Target, a transglycosylase from Eubacteriales (possibly a single domain of it): MEKKFNEEVYRNGSEVVCDACGSVIKHINVKARIIARQAEGFNVTEQYFACQECGKKYTVMIVDHEMQFLIQKRQQVERQIKLHRQIRSRAQTIQRLVTKIEKIKKQQEERMIMLKEQYKEEIES

Starting nanobody binder, numbered sequentially rather than by an antibody scheme: EVQLVESGGGLVQAGGSLRLSCVASGITISGNAFAWYRQPPGNERDWVATIDDRGIDYADSVKGRFTVSRDNAKNTLYLQMNSLEPEDTATYYCWDFLGQIWGQGTLVTVSS

This is the structural model for those sequences.
């Protein structure tokens, strides 16, 4: 799958074609399961969906402690952008925040590559 | 949009019981992973329990006293708390791993 990470595509119920059996997945139903435990009681989760016809699983995201921090940080910046647009702040101010989101998304993509390798056996079970 | 609403907190004497509820909207409880956390006054949030379709895990401090359950028809997660101790005094939160969302919290106060 050549797509860049984009959790919004998967959560919005877009249609995709299963690359194993050719069936159309009309409404992507993303679910989360626990695949490991880290220190201090934090749980590592896999977010995934599956083809209804053949059962092929597609991993959308793996969330460990560091990934959770990146997600929360991105969400905080998204709230700031919403506020600044409501109060009609300068475009330069909003653009700096958009650039920050893009940097965080890149960090998430890099972390995701590492997590897929680290938890390869867990996500395949 | 995903929302989690905790309820059922209150004042209870040591040794008593309470059941907390977390009602979800915008996400289905069935088939997903959720957790209970608690934040004692003046302290950080502590993990209490986690549930998914494979099972339930508890923090050592609550094992045997607390039980997590689901009601899929009501889209609600429960935390049954028995044999309560003053150290269980905290604001209790449910956590949605998929949406990365906390609820608003419900306060439990255990008096001696």
């Amino acid at each position: 799958m050549e797509k860049k990470f984009n959790e919004e595509v998967y959560r919005n119920g877009s249609e995709v074609v299963c690359d194993a059996c050719g069936s159309v997945i009309k409404h992507i139903n993303v679910k989360a399961r626990i695949i490991a435990r880290q220190a201090e009681g934090f749980n590592v989760t896999e977010q995934y969906f599956a083809c209804q016809e053949c059962g092929k699983k597609y991993t959308v995201m793996i969330v460990d402690h560091e990934m959770q921090f990146l997600i929360q940080k991105r969400q905080q910046v998204e709230r700031q952008i919403k506020l600044h647009r409501q109060i009609r702040s300068r475009a330069q101010t909003i653009q700096r925040l958009v650039t920050k989101i893009e940097k965080i998304k890149k960090q998430q993509e890099e972390r995701m590559i590492m997590l897929k390798e680290q938890y390869k056996e867990e996500i395949e079970s | 949009e995903v929302q989690l609403v905790e309820s059922g907190g209150g004042l209870v004497q040591a040794g008593g019981s309470l059941r907390l509820s977390c009602v979800a909207s915008g996400i289905t409880i069935s088939g997903n992973a959720f957790a209970w956390y608690r934040q004692p006054p003046g302290n950080e949030r502590d993990w209490v329990a986690t549930i998914d379709d494979r099972g339930i895990d508890y923090a050592d401090s609550v094992k045997g006293r607390f039980t997590v359950s689901r009601d899929n028809a009501k889209n609600t997660l429960y935390l049954q708390m028995n044999s309560l101790e003053p150290e269980d005094t905290a604001t209790y939160y449910c956590w949605d791993f998929l949406g990365q969302i906390w609820g608003q919290g419900t306060l439990v106060t255990v008096s001696s």

All structures and binding outcomes here are computed predictions, and none is measured in an assay.

## Round 1

The binder bearing Gly55Arg, in CDR2, is predicted to engage the target far more tightly than the starting template does. Glycine makes no steady contact, whereas arginine lies against target Ile34 and hydrogen-bonds to its backbone, as binder Arg54 now also does. A long hydrogen-bond donor appears to suit this target strand. The variant becomes the template.

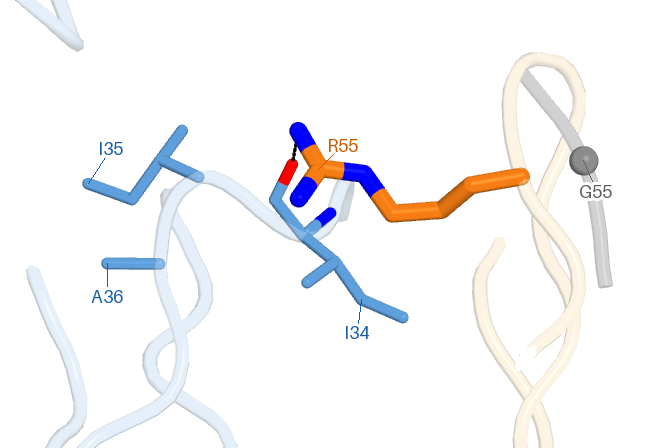
Gly55Arg near target Ile34, Ile35 and Ala36, with the old side chain gray, the new one orange and target residues blue. Each close-up shows one of several predicted models, with close polar atoms joined by dashes; only those that persist from model to model count as bonds in the text.

## Round 2

If Asn32Met/Asp57Arg goes ahead, the template is expected to remain much the better binder. The variant cannot be placed reliably. In CDR1, methionine cannot reproduce asparagine's side-chain hydrogen bond to the target Ala32 backbone. In CDR2, arginine puts a like charge where Asp57 forms a salt bridge with target Arg37. Either could be responsible.

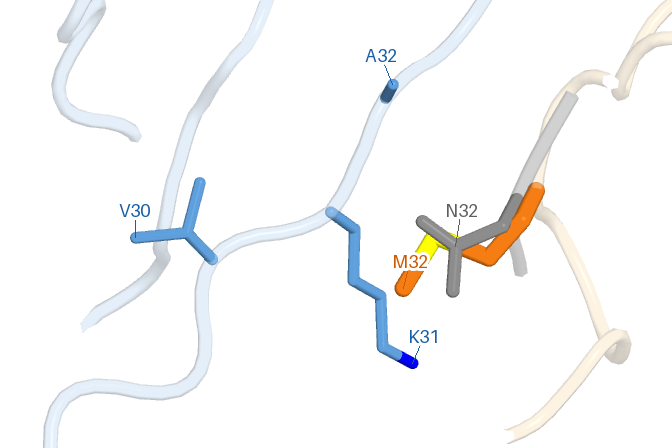
Asn32Met, overlaid on the template's pose, near target Val30, Lys31 and Ala32.

## Round 3

The binder with Asp57Glu/Gln100Phe is predicted to outbind the template. Glu57 trades the salt bridge for a hydrogen bond to target Asn43. In CDR3, Gln100 touches only target Ile71, while phenylalanine also covers Val63 and Gln68, plausibly burying more nonpolar surface beside the target helix. The contributions are not separated here, and both edits enter the template.

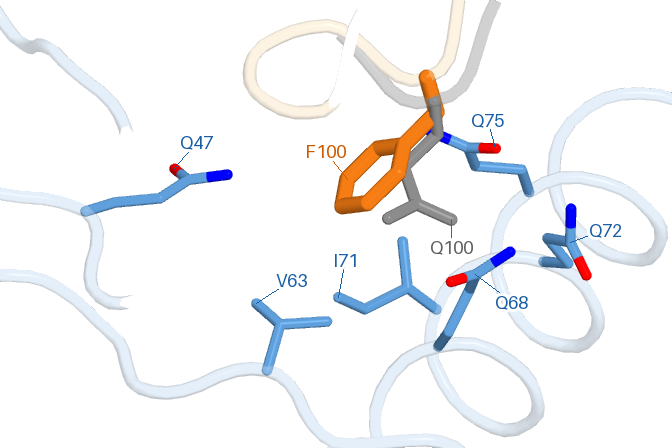
Gln100Phe with target Val63, Gln68, Ile71 and Gln72.

## Round 4

With Ile29Val/Phe97Tyr, the binder engages the target more tightly than the template in the model. CDR1 position 29 makes no steady contact before or after. In CDR3, tyrosine keeps the ring against target Asn43 and Thr45 and adds a hydrogen bond to Asn43, which binder Thr50 releases. Binder Ser30 and Gly31 gain backbone hydrogen bonds to target Lys31 and Tyr48, respectively. The hydroxyl is a plausible but unisolated cause, and both edits are carried forward.

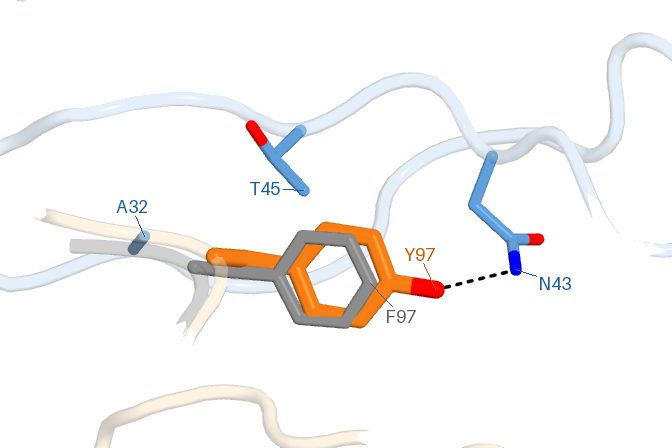
Phe97Tyr with target Ala32, Asn43 and Thr45.

## Round 5

Ser30Asn/Leu98Phe leaves the template the far stronger predicted binder. Asn30 only grazes target Lys31, and the backbone bonds from binder positions 30 and 31 disappear. In CDR3, Leu98 nestles among target Val30, Lys31, Ala32 and Gln47, but phenylalanine retains only Val30 and Gln47. The flat ring may fit this recess poorly, although either edit could contribute.

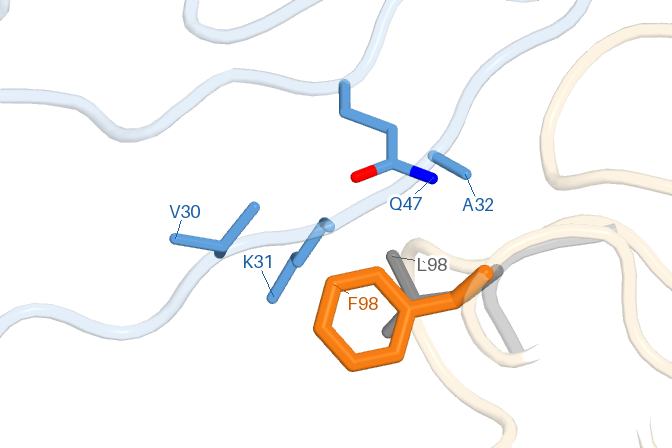
Leu98Phe with target Val30, Lys31, Ala32 and Gln47.

## Round 6

The Gly31Ser/Arg55Ile binder is computed to underperform the template by a wide margin. Ser31 rests against target Lys31 but loses glycine's bond to Tyr48. Arg55, which by now spans target Ile34 and Ile35 and bonds to the Ile35 backbone, gives way to an isoleucine touching only Ile34. The lost hydrogen bonds in both loops may explain the decline.

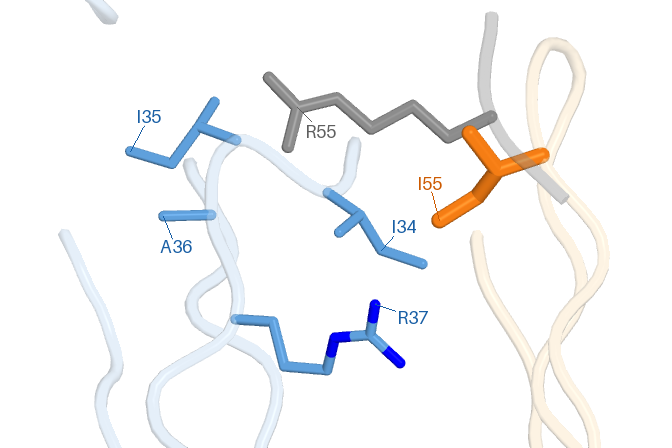
Arg55Ile beside target Ile34, Ile35, Ala36 and Arg37.

## Round 7

The binder bearing Arg55Asn/Tyr97Arg is predicted to hold the target far less tightly than the template does. No dependable pose emerges. Asparagine may be too short to reach target Ile35, and a flexible, charged arginine replaces the ring lying over target Asn43 and Thr45.

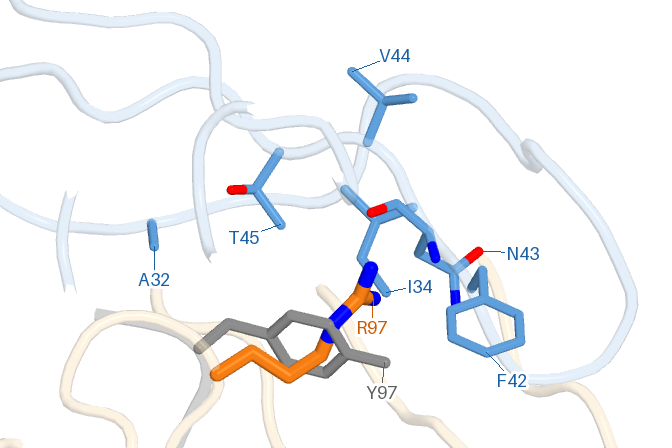
Tyr97Arg, overlaid on the template's pose, near target Ile34, Asn43 and Thr45.

## Round 8

If Phe100Gln goes ahead, the template is expected to be the better binder by far. Phenylalanine covers target Val63, Gln68, Ile71 and Gln72, while glutamine keeps only Ile71. The backbone bonds of binder Ser30 and Gly31 also vanish. This single reversion isolates the value of Phe100 and suggests that its ring steadies the wider interface.

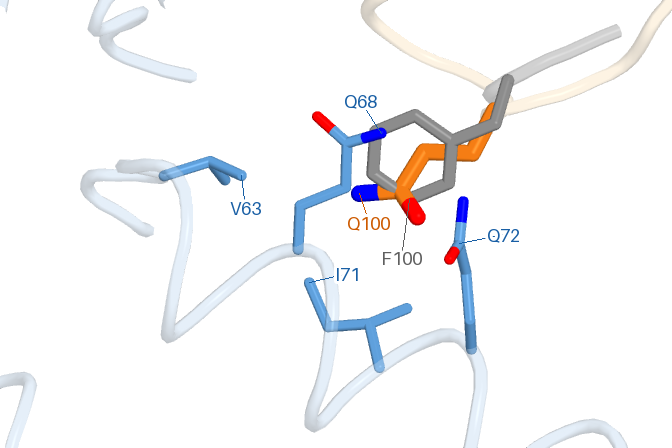
Phe100Gln with target Val63, Gln68, Ile71 and Gln72.

## Round 9

The binder with Tyr97Lys/Phe100Trp falls far short of the template in predicted binding. Its position on the target is uncertain. Lysine removes the ring and hydroxyl that meet target Asn43, and tryptophan may be too bulky beside the target helix. The effects cannot be separated.

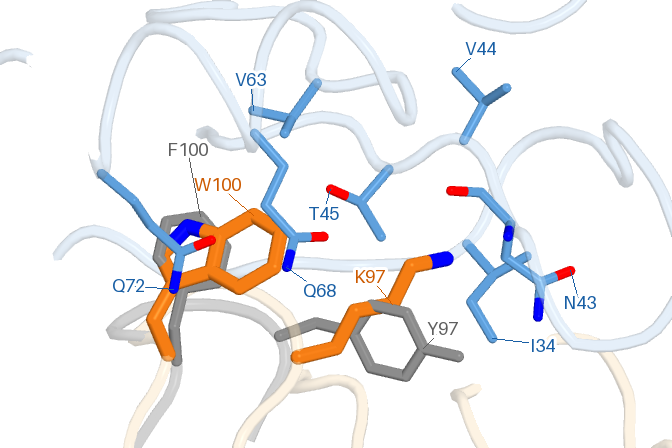
Tyr97Lys/Phe100Trp, overlaid on the template's pose, near target Asn43, Thr45, Val63 and Gln68.

## Round 10

With Gly31Gln/Glu57Tyr, modelled binding is much weaker than the template's. Gln31 bonds to target Asn29 and touches Lys31, but the bond to Tyr48 is gone. Tyr57 lies against target Ile34 and Arg37 instead of bonding to Asn43. Binder Ser30, Ala33 and Arg54 also lose contacts, suggesting that the larger side chains disturb more than they add.

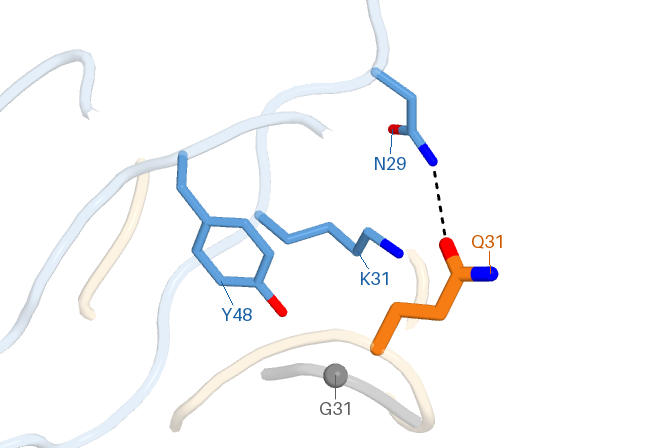
Gly31Gln with target Asn29, Lys31 and Tyr48.

## Round 11

Ala33Leu/Leu98Val leaves the template far ahead as a predicted binder. In CDR1, Ala33 pairs backbone to backbone with target Ala32 and touches Ile34. Leucine loses both interactions and leans on target Ala32 and Arg33. Val98 gains a backbone bond to target Arg11 but has fewer packing partners than Leu98. The pose shifts, perhaps because Leu33 crowds the paired backbones.

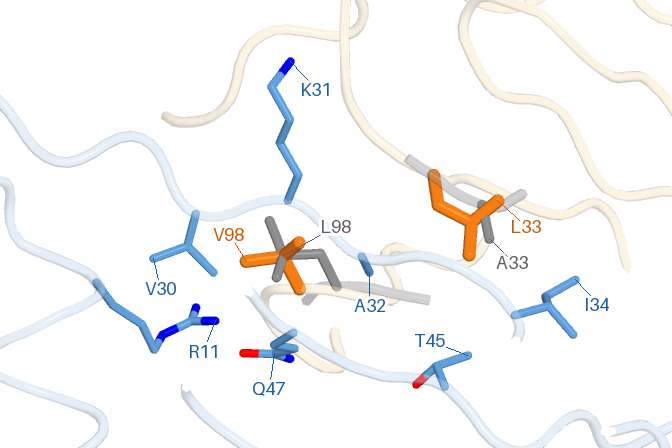
Ala33Leu/Leu98Val with target Arg11, Val30, Lys31, Ala32, Ile34 and Gln47.

## Round 12

The Ser30Asn/Tyr97Phe binder is predicted to underperform the template. Asn30 again loses the backbone bond to target Lys31. Phe97 still covers target Asn43 and Thr45 but has no hydroxyl to bond with Asn43, a role that returns to binder Thr50. Either lost bond could account for the result.

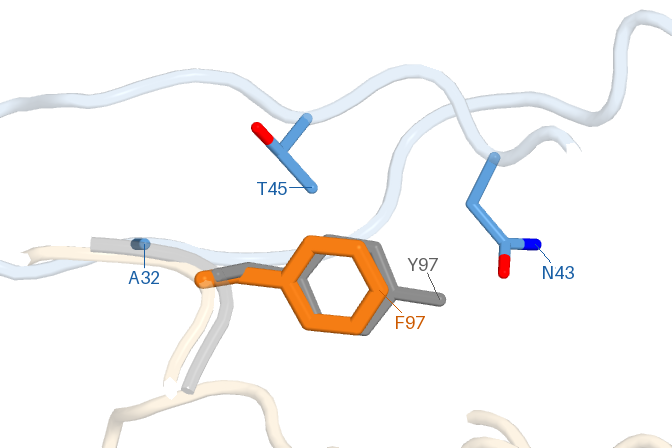
Tyr97Phe with target Ala32, Asn43 and Thr45.

## Round 13

The binder bearing Arg55Gly/Tyr58Thr is modelled to engage the target less tightly than the template does. Glycine gives up the contacts with target Ile34 and Ile35, and binder Arg54 loses its bond to the Ile34 backbone. CDR2 position 58 only brushes target Glu40 in either form. Together with round 1, this points to the missing arginine as the likelier cause.

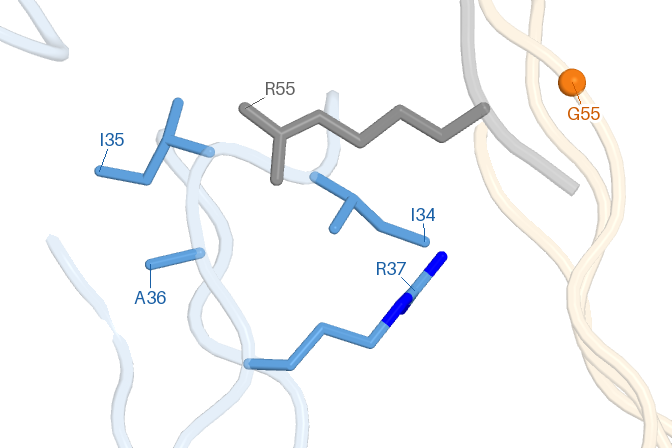
Arg55Gly beside target Ile34, Ile35, Ala36 and Arg37.

## Round 14

If Asp52Phe goes ahead, the template is expected to bind far better. The model finds no trustworthy placement. In CDR2, Asp52 sits against target Ile34 and hydrogen-bonds to its backbone. Phenylalanine cannot make that side-chain bond and probably overfills the space.

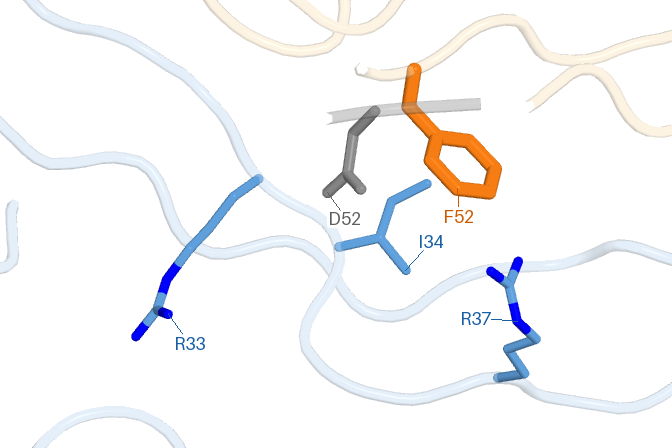
Asp52Phe, overlaid on the template's pose, near target Arg33, Ile34 and Arg37.

## Round 15

The binder with Gly31Trp/Asp52Glu trails the template badly in predicted binding. The pose is again unresolved. Tryptophan adds considerable bulk where glycine bonds to target Tyr48. Glutamate keeps the charge, but its extra length may misalign the bond to target Ile34. Neither effect is isolated.

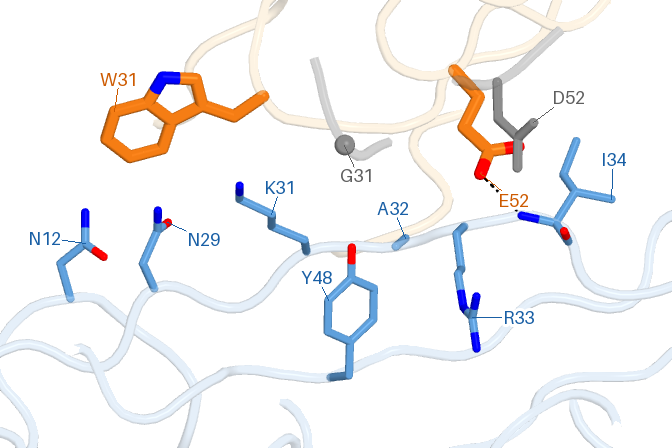
Gly31Trp/Asp52Glu, overlaid on the template's pose, near target Lys31, Arg33, Ile34 and Tyr48.

## Round 16

With Leu98Val, the binder is predicted to grip the target less tightly than the template does. Valine keeps target Val30, Lys31 and Ala32 and the backbone bond to Gln47, but no longer packs against Gln47, so it probably underfills the recess. The loss is smaller than in round 11, implying that Ala33Leu adds its own penalty there.

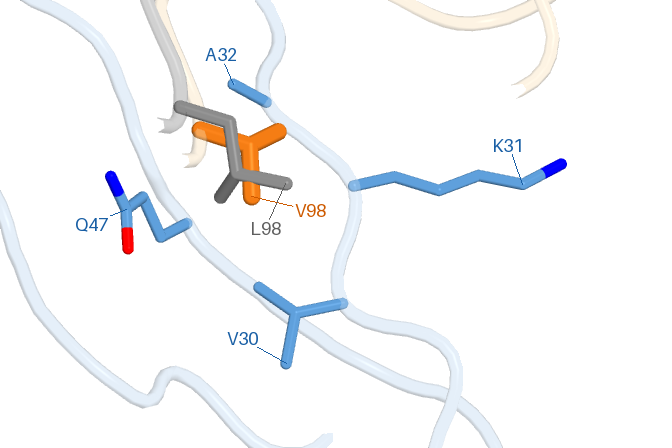
Leu98Val with target Val30, Lys31, Ala32 and Gln47.

## Round 17

Asn32Asp/Arg55Ser leaves the template much the stronger binder in the model. Asp32 loses its hold on target Lys31 and barely reaches Ala32, perhaps because a carboxylate lacks asparagine's hydrogen-bond donor. Ser55 makes no lasting contact. The pose shifts and binder Ala33 loses its backbone pairing, with neither edit singled out.

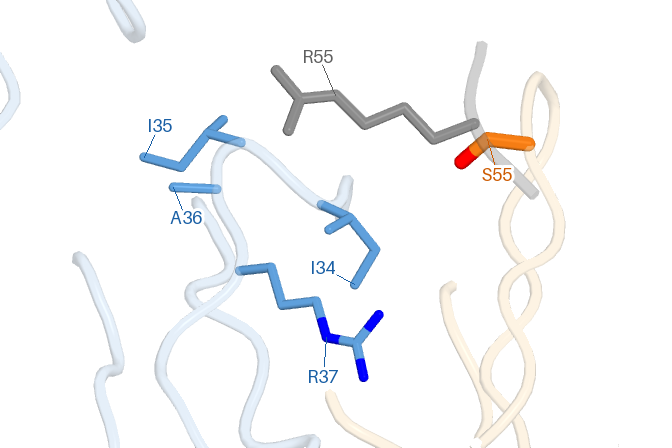
Arg55Ser beside target Ile34, Ile35, Ala36 and Arg37.

## Round 18

The Thr28Gly/Ala33Gly binder is computed to underperform the template substantially. CDR1 position 28 loses a marginal contact with target Lys31. Gly33 keeps the backbone pairing with target Ala32 but lacks the methyl group that meets Ile34. The pose shifts and binder Ser30 and Gly31 lose their bonds, possibly because two added glycines loosen the loop.

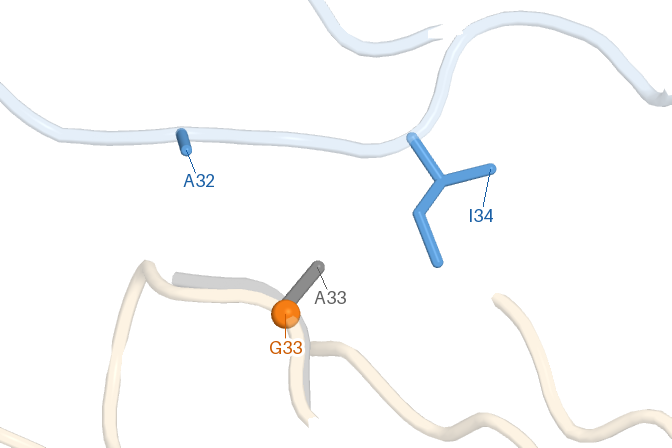
Ala33Gly with target Ala32 and Ile34.

## Round 19

The binder bearing Leu98Trp is predicted to engage the target far less tightly than the template does. No reliable complex is obtained. The indole is probably too large for the space leucine fills among target Val30, Lys31, Ala32 and Gln47. With round 16, this suggests a narrow size preference.

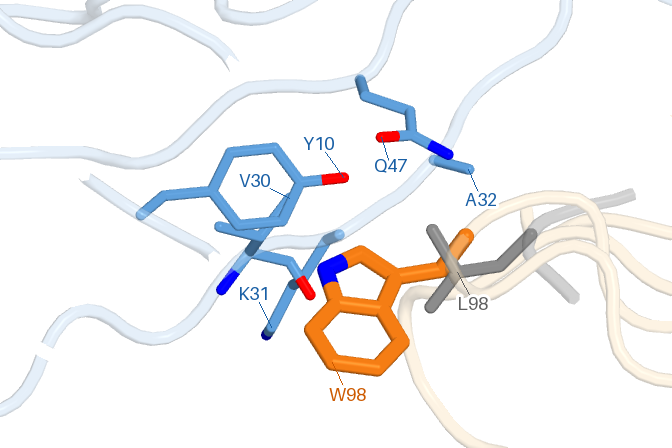
Leu98Trp, overlaid on the template's pose, near target Tyr10, Val30, Lys31, Ala32 and Gln47.

## Final design and target preferences

The best design is the round 4 template, carrying Ile29Val/Gly55Arg/Asp57Glu/Phe97Tyr/Gln100Phe. Its interface is modelled with confidence, and it is predicted to bind far better than the starting nanobody.

Final sequence: EVQLVESGGGLVQAGGSLRLSCVASGITVSGNAFAWYRQPPGNERDWVATIDDRRIEYADSVKGRFTVSRDNAKNTLYLQMNSLEPEDTATYYCWDYLGFIWGQGTLVTVSS

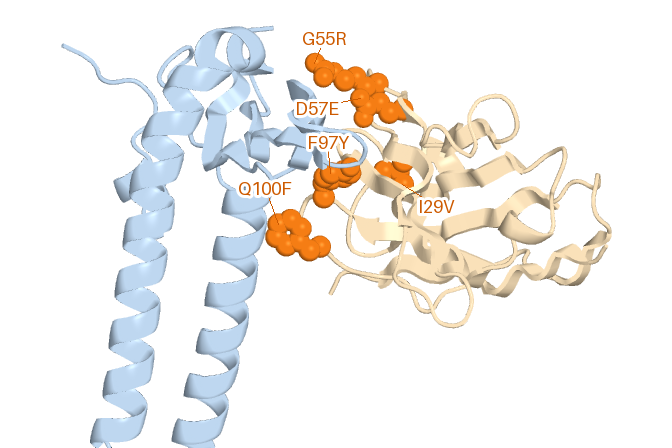
The final complex, with the target pale blue, the binder pale orange and side chains that differ from the start as orange spheres.

The predictions favor a binder that hydrogen-bonds along the backbone of target Lys31 to Ile35 and places well-fitted nonpolar groups nearby. Single edits give the clearest support for four binder positions: a long donor, arginine, at 55; a short acceptor, aspartate, at 52; a medium aliphatic, leucine, at 98; and phenylalanine at 100, against target Val63 and the helix bearing Gln68, Ile71 and Gln72.

Paired edits give less direct support for binder Tyr97 and Glu57, both bonding to target Asn43, and for a compact CDR1 with Ser30, Gly31, Asn32 and Ala33. The predictions disfavor an aromatic ring at binder position 52, valine or tryptophan at 98, and glutamine at 100. With the same caveat about pairing, they also disfavor shorter side chains at 55, positive charge at 57 or 97, and added bulk or extra glycines in CDR1.